# A nanobody against a lactose/cellobiose PTS IIB subunit

A helical glutamine, with a side chain able both to donate and to accept hydrogen bonds, lay at the center of the site. It belonged to the target, the lactose/cellobiose-specific IIB subunit of the phosphotransferase system (PTS) of Lactobacillus iners.

Target sequence: MNKKVTIACTTGLSASILVTKIKQLITDDAITIESTTASQIADIIKQQKTDLLLLAPQLAYLRDQVNELILQKSNNKILVRYISIDLYSQLNANQTLEQIKKIL

Starting nanobody sequence: QVQLVESGGGLVRPGGSLRLSCAASGSISGIDSMGWYRQAPGKQRELVARILFLGTTKYADSVKGRFTISRDNAKNAVYLQMNSLKPEDTAVYYCNARLGPGGVYDYWGQGTQVTVSS

This is the structural model for those sequences.
Amino acid sequence: MNKKVTIACTTGLSASILVTKIKQLITDDAITIESTTASQIADIIKQQKTDLLLLAPQLAYLRDQVNELILQKSNNKILVRYISIDLYSQLNANQTLEQIKKIL
Amino acid sequence: QVQLVESGGGLVRPGGSLRLSCAASGSISGIDSMGWYRQAPGKQRELVARILFLGTTKYADSVKGRFTISRDNAKNAVYLQMNSLKPEDTAVYYCNARLGPGGVYDYWGQGTQVTVSS
Repeated sequence: MNKKVTIACTTGLSASILVTKIKQLITDDAITIESTTASQIADIIKQQKTDLLLLAPQLAYLRDQVNELILQKSNNKILVRYISIDLYSQLNANQTLEQIKKIL
Repeated sequence: QVQLVESGGGLVRPGGSLRLSCAASGSISGIDSMGWYRQAPGKQRELVARILFLGTTKYADSVKGRFTISRDNAKNAVYLQMNSLKPEDTAVYYCNARLGPGGVYDYWGQGTQVTVSS
């Protein structure tokens, strides 16, 4: 029942800050969370290395490429979502974790 | 603001191989794709190969099976491995990078000459 969540941004720096803040709010082992870079997204999707991939708003320009990778696998179970500009610009860990819980 | 530096061109005999390299520097945030074009004397510039940021590739029909485009994300570099070269491959090869949504911002290198001749 442990779910893996991966947050990606261009270089991983702001995503790592957000992940650190979210880890301080997690009180059980139901969710494991980590950060990554944009360069790792293709491998994560192709190898289904996470249950939920959250993409920073700066990666929205890649939406068509991300959608193409997902559609190439008919049984792709990975969930991909984009964090809103408002939540990401504030690095709002509390509301981001609430969204994660609603998705999962 | 983006600089593209090509290398690897030269003179080679038919059937030979060359590897072109292109490194991007400067304000490179938001790369959508990188690729190679070529222009032979008296002809228009044509696409040779393109690789999207997430890895999808496209090739001109004339080079499929002989050329391979690849990318090193850590170096922001793109490579073109050219095998089984033919005299028809003789051209100036240009590196191209497209940035932003839909690849709206284009950047070009200065070109490197590839000559395939006996």

All structures and binding effects here, however plausible, were computed and not measured. Numbering runs sequentially along each chain and follows no antibody scheme.

That glutamine, Q65, was approached by the binder's CDR1 and CDR2, while the target's loop residues Y61 and L62 lay nearby. Each variant was made from the best design so far, the incumbent, and compared with it.

## 1. D32E

The binder's D32, in CDR1, made backbone and side-chain hydrogen bonds to target Q65. What D32E did to predicted binding was leave it about as it was. Glutamate kept those bonds and reached target Y61, but binder I31 lost its backbone hydrogen bond to Y61, perhaps cancelling the gain. The starting design remained the incumbent.

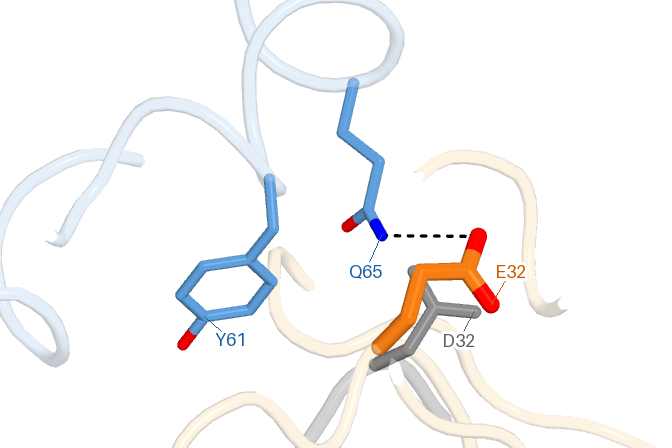
D32E beside Y61 and Q65, with the old side chain gray, the new one orange and target residues blue. Here and below, any dashes link polar atoms that lie close in one sampled model; the text counts only contacts that most of the models share.

## 2. G30V

The binder's G30, in CDR1, only grazed target Y61. Following G30V, the complex showed severely impaired binding in the model. No reliable pose emerged, and the mutation was dropped. Valine's branching close to the backbone may have suited this loop poorly.

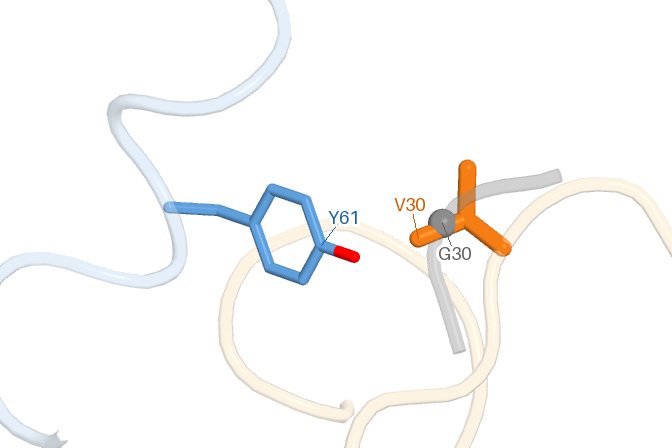
G30V beside target Y61.

## 3. L54Y

The binder's L54, in CDR2, nestled among target I41, A42, Q65, V66 and L69, with a backbone hydrogen bond to Q65. In the L54Y variant, predicted recognition of the target was far poorer. It could not be placed with confidence and was discarded. Tyrosine was probably too large for this mostly nonpolar hollow.

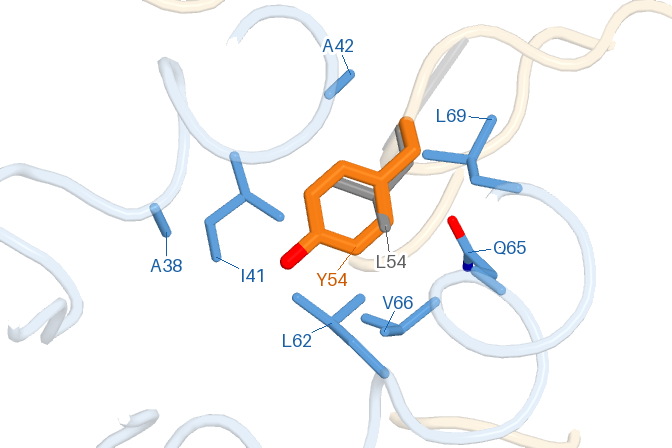
L54Y, laid onto the earlier design's pose, among target A38, I41, A42, L62, Q65, V66 and L69.

## 4. D32P

Proline replaced the binder's D32, a hydrogen-bond partner of target Q65. All told, the D32P variant was predicted to bind much more weakly. It had no dependable pose and was set aside. Proline lacks an amide hydrogen and restricts the chain, either of which could have disrupted the backbone bond to Q65.

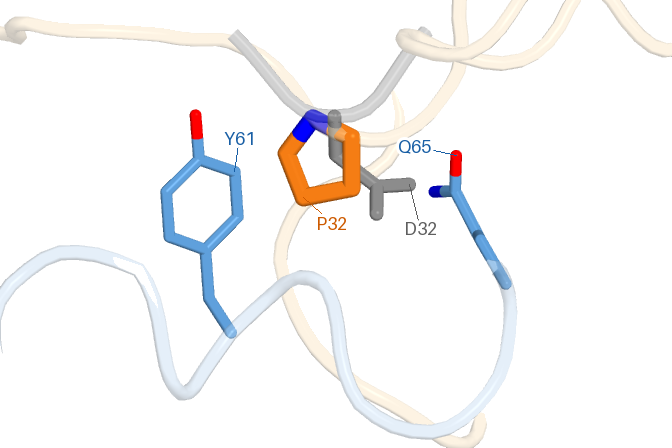
D32P beside target Y61 and Q65.

## 5. T56I

The binder's T56, in CDR2, only brushed target E68 and Q72. T56I could be thought of as an upgrade to predicted binding. Isoleucine rested against Q65 and E68, presumably covering the methylene groups of these polar side chains. This variant became the incumbent.

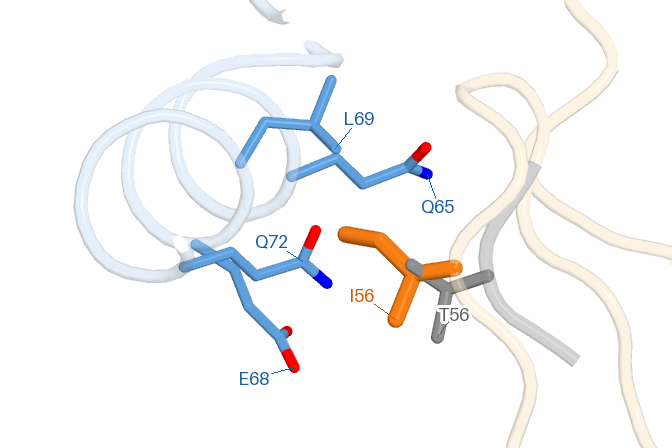
T56I near target Q65, E68, L69 and Q72.

## 6. I56S

Serine replaced the binder's I56, which lay against target Q65 and E68. What I56S did to predicted binding was weaken it. Serine made only a glancing contact with Q72, apparently being too small to preserve the packing. Isoleucine stayed.

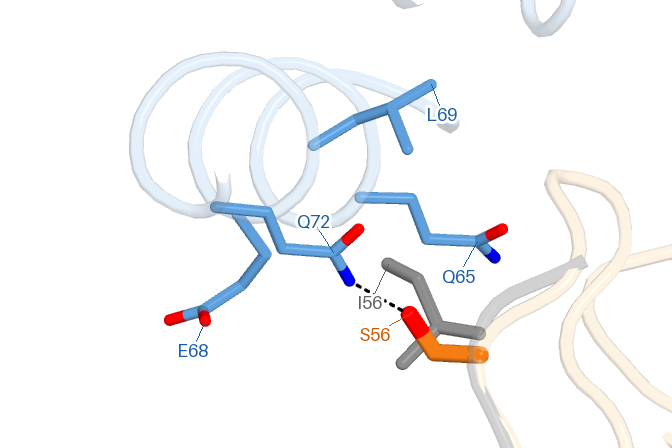
I56S near target Q65, E68, L69 and Q72.

## 7. I56N

Asparagine took the place of the same isoleucine beside target Q65 and E68. Following I56N, the modelled complex showed impaired binding. Asparagine hydrogen-bonded to E68 and Q72, but such bonds compete with water and seemingly did not repay the lost packing. The incumbent stood.

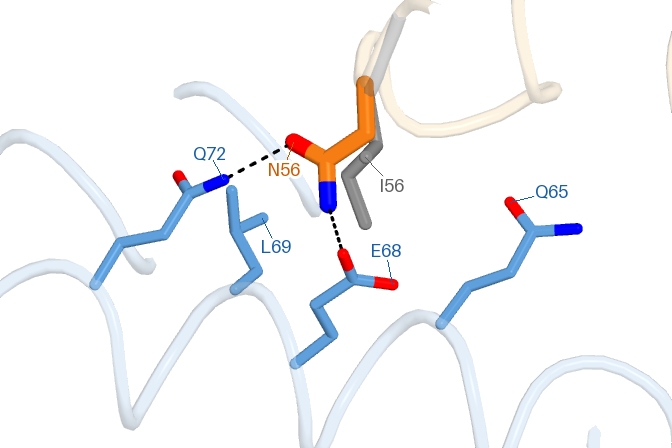
I56N near target Q65, E68, L69 and Q72.

## 8. L54D

Aspartate replaced the binder's L54 amid target I41, A42, Q65, V66 and L69. In the L54D variant, computed recognition was much poorer. No credible pose was found, and leucine was retained. Burying a carboxylate among mostly nonpolar groups would probably have been costly.

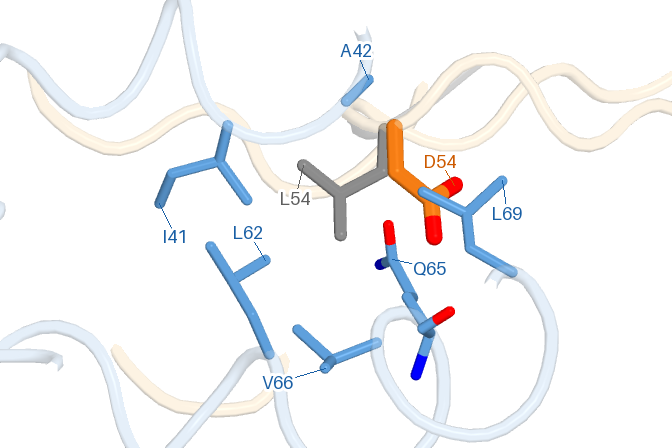
L54D, laid onto the earlier design's pose, among target I41, A42, L62, Q65, V66 and L69.

## 9. L52K and F53H

In the binder's CDR2, L52 leaned on target Q65, while F53 touched A38 and L62 and made a backbone hydrogen bond to Q65. All told, the L52K/F53H variant was expected to bind far more weakly. Its pose was uncertain, and neither mutation was kept. Both made a hydrophobic stretch more polar, but their effects could not be separated.

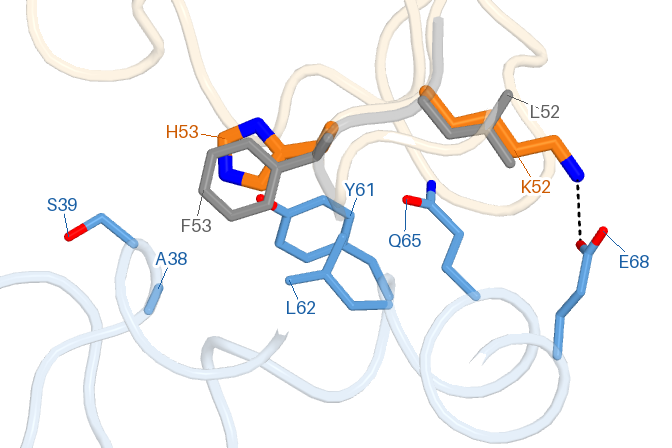
L52K and F53H near target A38, S39, Y61, L62, Q65 and E68.

## 10. F53R

Arginine replaced the binder's F53, whose ring met target A38 and L62. F53R amounted to a downgrade in predicted binding. Arginine kept the L62 contact and the backbone bond to Q65 but lost A38. Although binder L54 gained contact with L62, I31 and D32 lost their hydrogen bonds to Y61 and Q65. The ring, which was retained, may have helped seat CDR1.

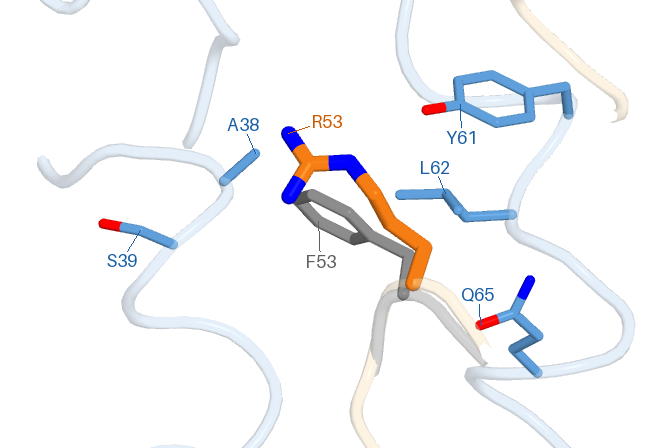
F53R near target A38, S39, Y61, L62 and Q65.

## 11. D32W

Tryptophan replaced the binder's D32, which was hydrogen-bonded to target Q65. What D32W did to computed binding was leave it essentially unchanged. The ring lay against Y61 and Q65 and the backbone bond survived, but the side-chain bond went. Binder L54 also lost contact with A42, and I56 with Q65. Gains and losses apparently balanced, and the incumbent stayed.

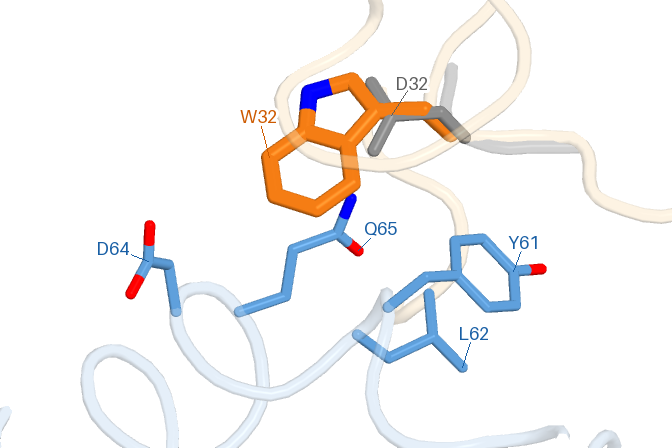
D32W near target Y61, L62, D64 and Q65.

## 12. I56Y

Tyrosine replaced the binder's I56, next to target Q65 and E68. Following I56Y, the complex showed greatly impaired binding in the prediction. No trustworthy pose emerged, suggesting that the space could not take so large a ring. Isoleucine remained.

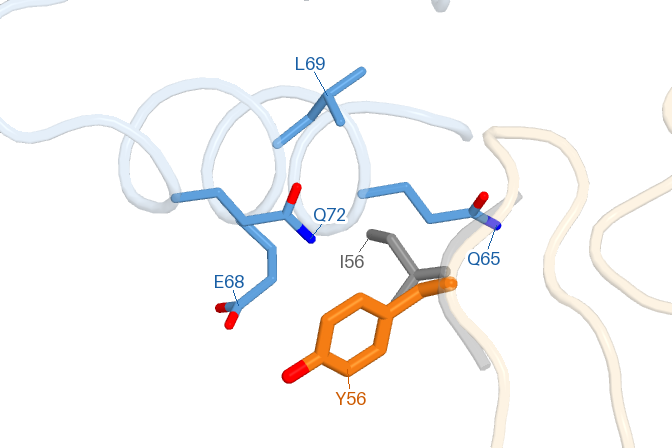
I56Y near target Q65, E68, L69 and Q72.

## 13. G30Y

Tyrosine replaced the binder's G30, which had scarcely reached target Y61. In the G30Y variant, predicted recognition was better. The ring settled against target Q58 and Y61. Unlike valine, tyrosine is unbranched at its β-carbon, which may have let it add contact without straining the loop. This variant became the incumbent.

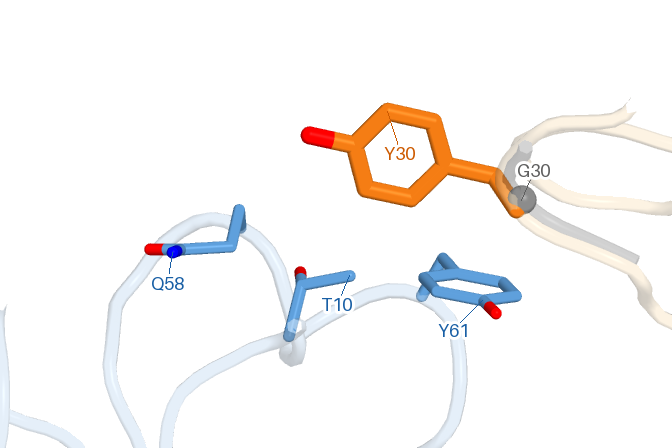
G30Y near target T10, Q58 and Y61.

## 14. D32Y and P101K

The binder's D32 hydrogen-bonded to target Q65, and P101, in CDR3, rested on Y61. All told, the D32Y/P101K variant was predicted to bind more strongly. Y32 contacted Y61, D64 and Q65, kept the backbone bond to Q65 and hydrogen-bonded to D64. K101 found no lasting partner, and binder Y30 lost contact with target Q58. The contacts pointed toward Y32, but neither mutation was tested alone. Both passed into the new incumbent.

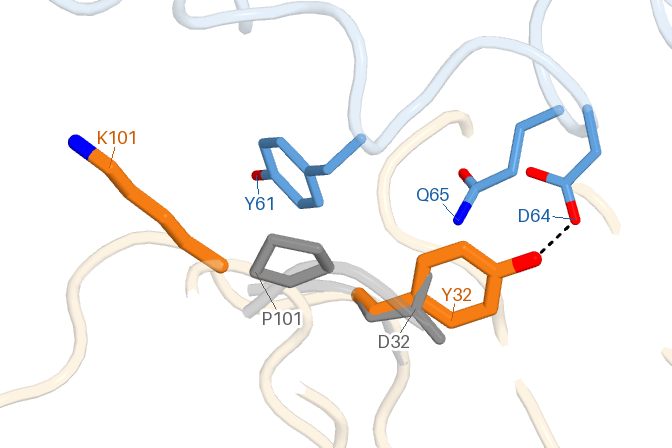
D32Y and P101K near target Y61, D64 and Q65.

## 15. L52N

Asparagine replaced the binder's L52, which lay against target Q65. L52N could be regarded as a major downgrade to predicted binding. Asparagine still touched Q65, but the incumbent's salt bridge between binder K58 and target E68 disappeared. Leucine may have supported the local geometry, although the contacts did not fully explain so large a loss. The mutation was dropped.

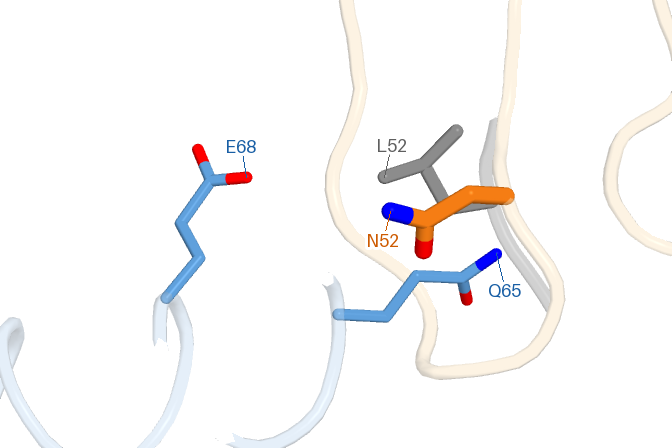
L52N near target Q65 and E68.

## 16. Y30F and L52I

The binder's Y30 touched target Y61, and L52 touched Q65. What Y30F and L52I together did to modelled binding was weaken it sharply. With no reliable pose, neither the missing hydroxyl nor the shifted branch could be singled out as the cause. Both conservative mutations were discarded.

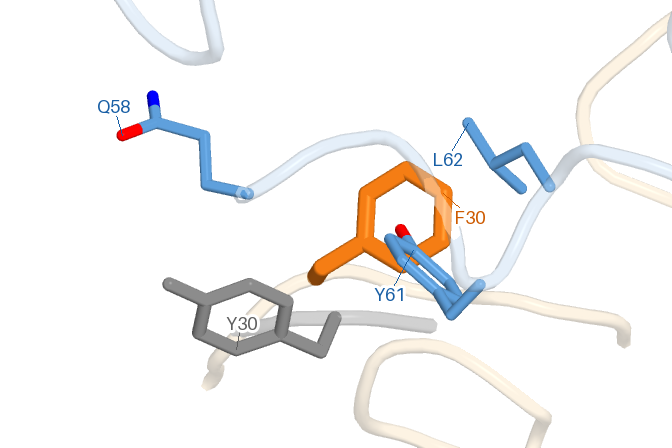
Y30F, laid onto the earlier design's pose, near target Q58, Y61 and L62.

## 17. I56P and G100N

The binder's I56 now contacted target Q65, E68 and L69, while G100, in CDR3, skimmed Y61. Following I56P and G100N, the complex showed impaired predicted binding. P56 touched only L69, N100 remained marginal at Y61, and the salt bridge from binder K58 to target E68 was lost. Proline seemed the likelier cause, though it was not tested alone. The incumbent stood.

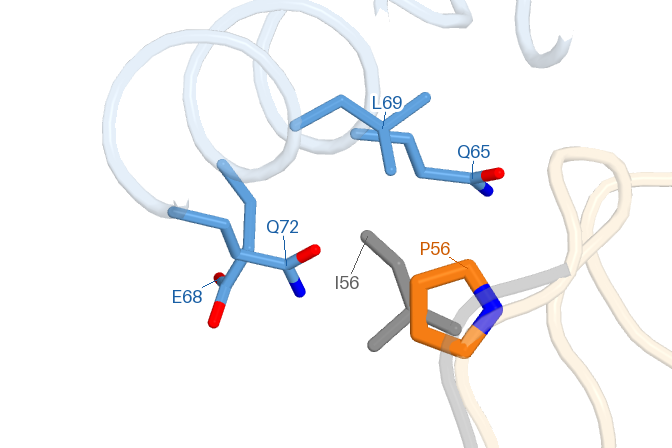
I56P near target Q65, E68, L69 and Q72.

## What this target wants from a binder

The best design was variant 14, carrying G30Y, D32Y, T56I and P101K. It had a confidently modelled interface and was predicted to bind far better than the starting nanobody.

Final sequence: QVQLVESGGGLVRPGGSLRLSCAASGSISYIYSMGWYRQAPGKQRELVARILFLGITKYADSVKGRFTISRDNAKNAVYLQMNSLKPEDTAVYYCNARLGKGGVYDYWGQGTQVTVSS

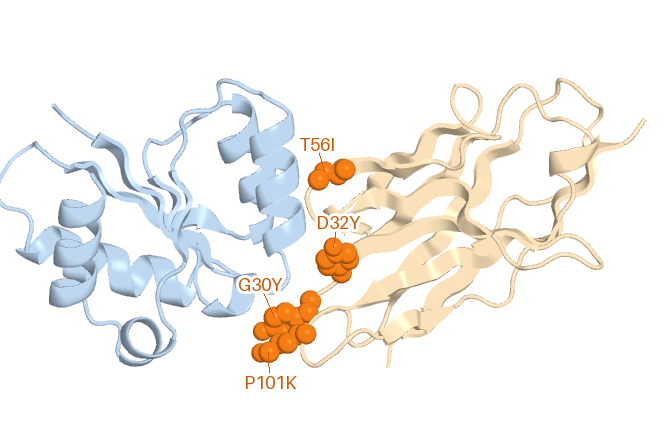
The final complex, with the target pale blue, the binder pale orange and side chains that differ from the start as orange spheres.

The predictions favored a binder that surrounded target Q65, with backbone hydrogen bonds from positions 32, 53 and 54. In CDR2, they favored hydrophobic side chains of closely matched size: L52 against Q65, F53 against A38 and L62, L54 among I41, V66 and L69, and I56 across Q65, E68 and L69. Binder K58 added a salt bridge to E68.

In CDR1, they favored tyrosine at 30 against target Y61, beside the backbone bond from I31. Position 32 tolerated acidic or aromatic residues, and the best design had a tyrosine there that reached target D64, albeit introduced together with K101.

The predictions disfavored polar or charged replacements at binder positions 52, 53, 54 and 56, tyrosine at 54 or 56, valine at 30 and proline at 32.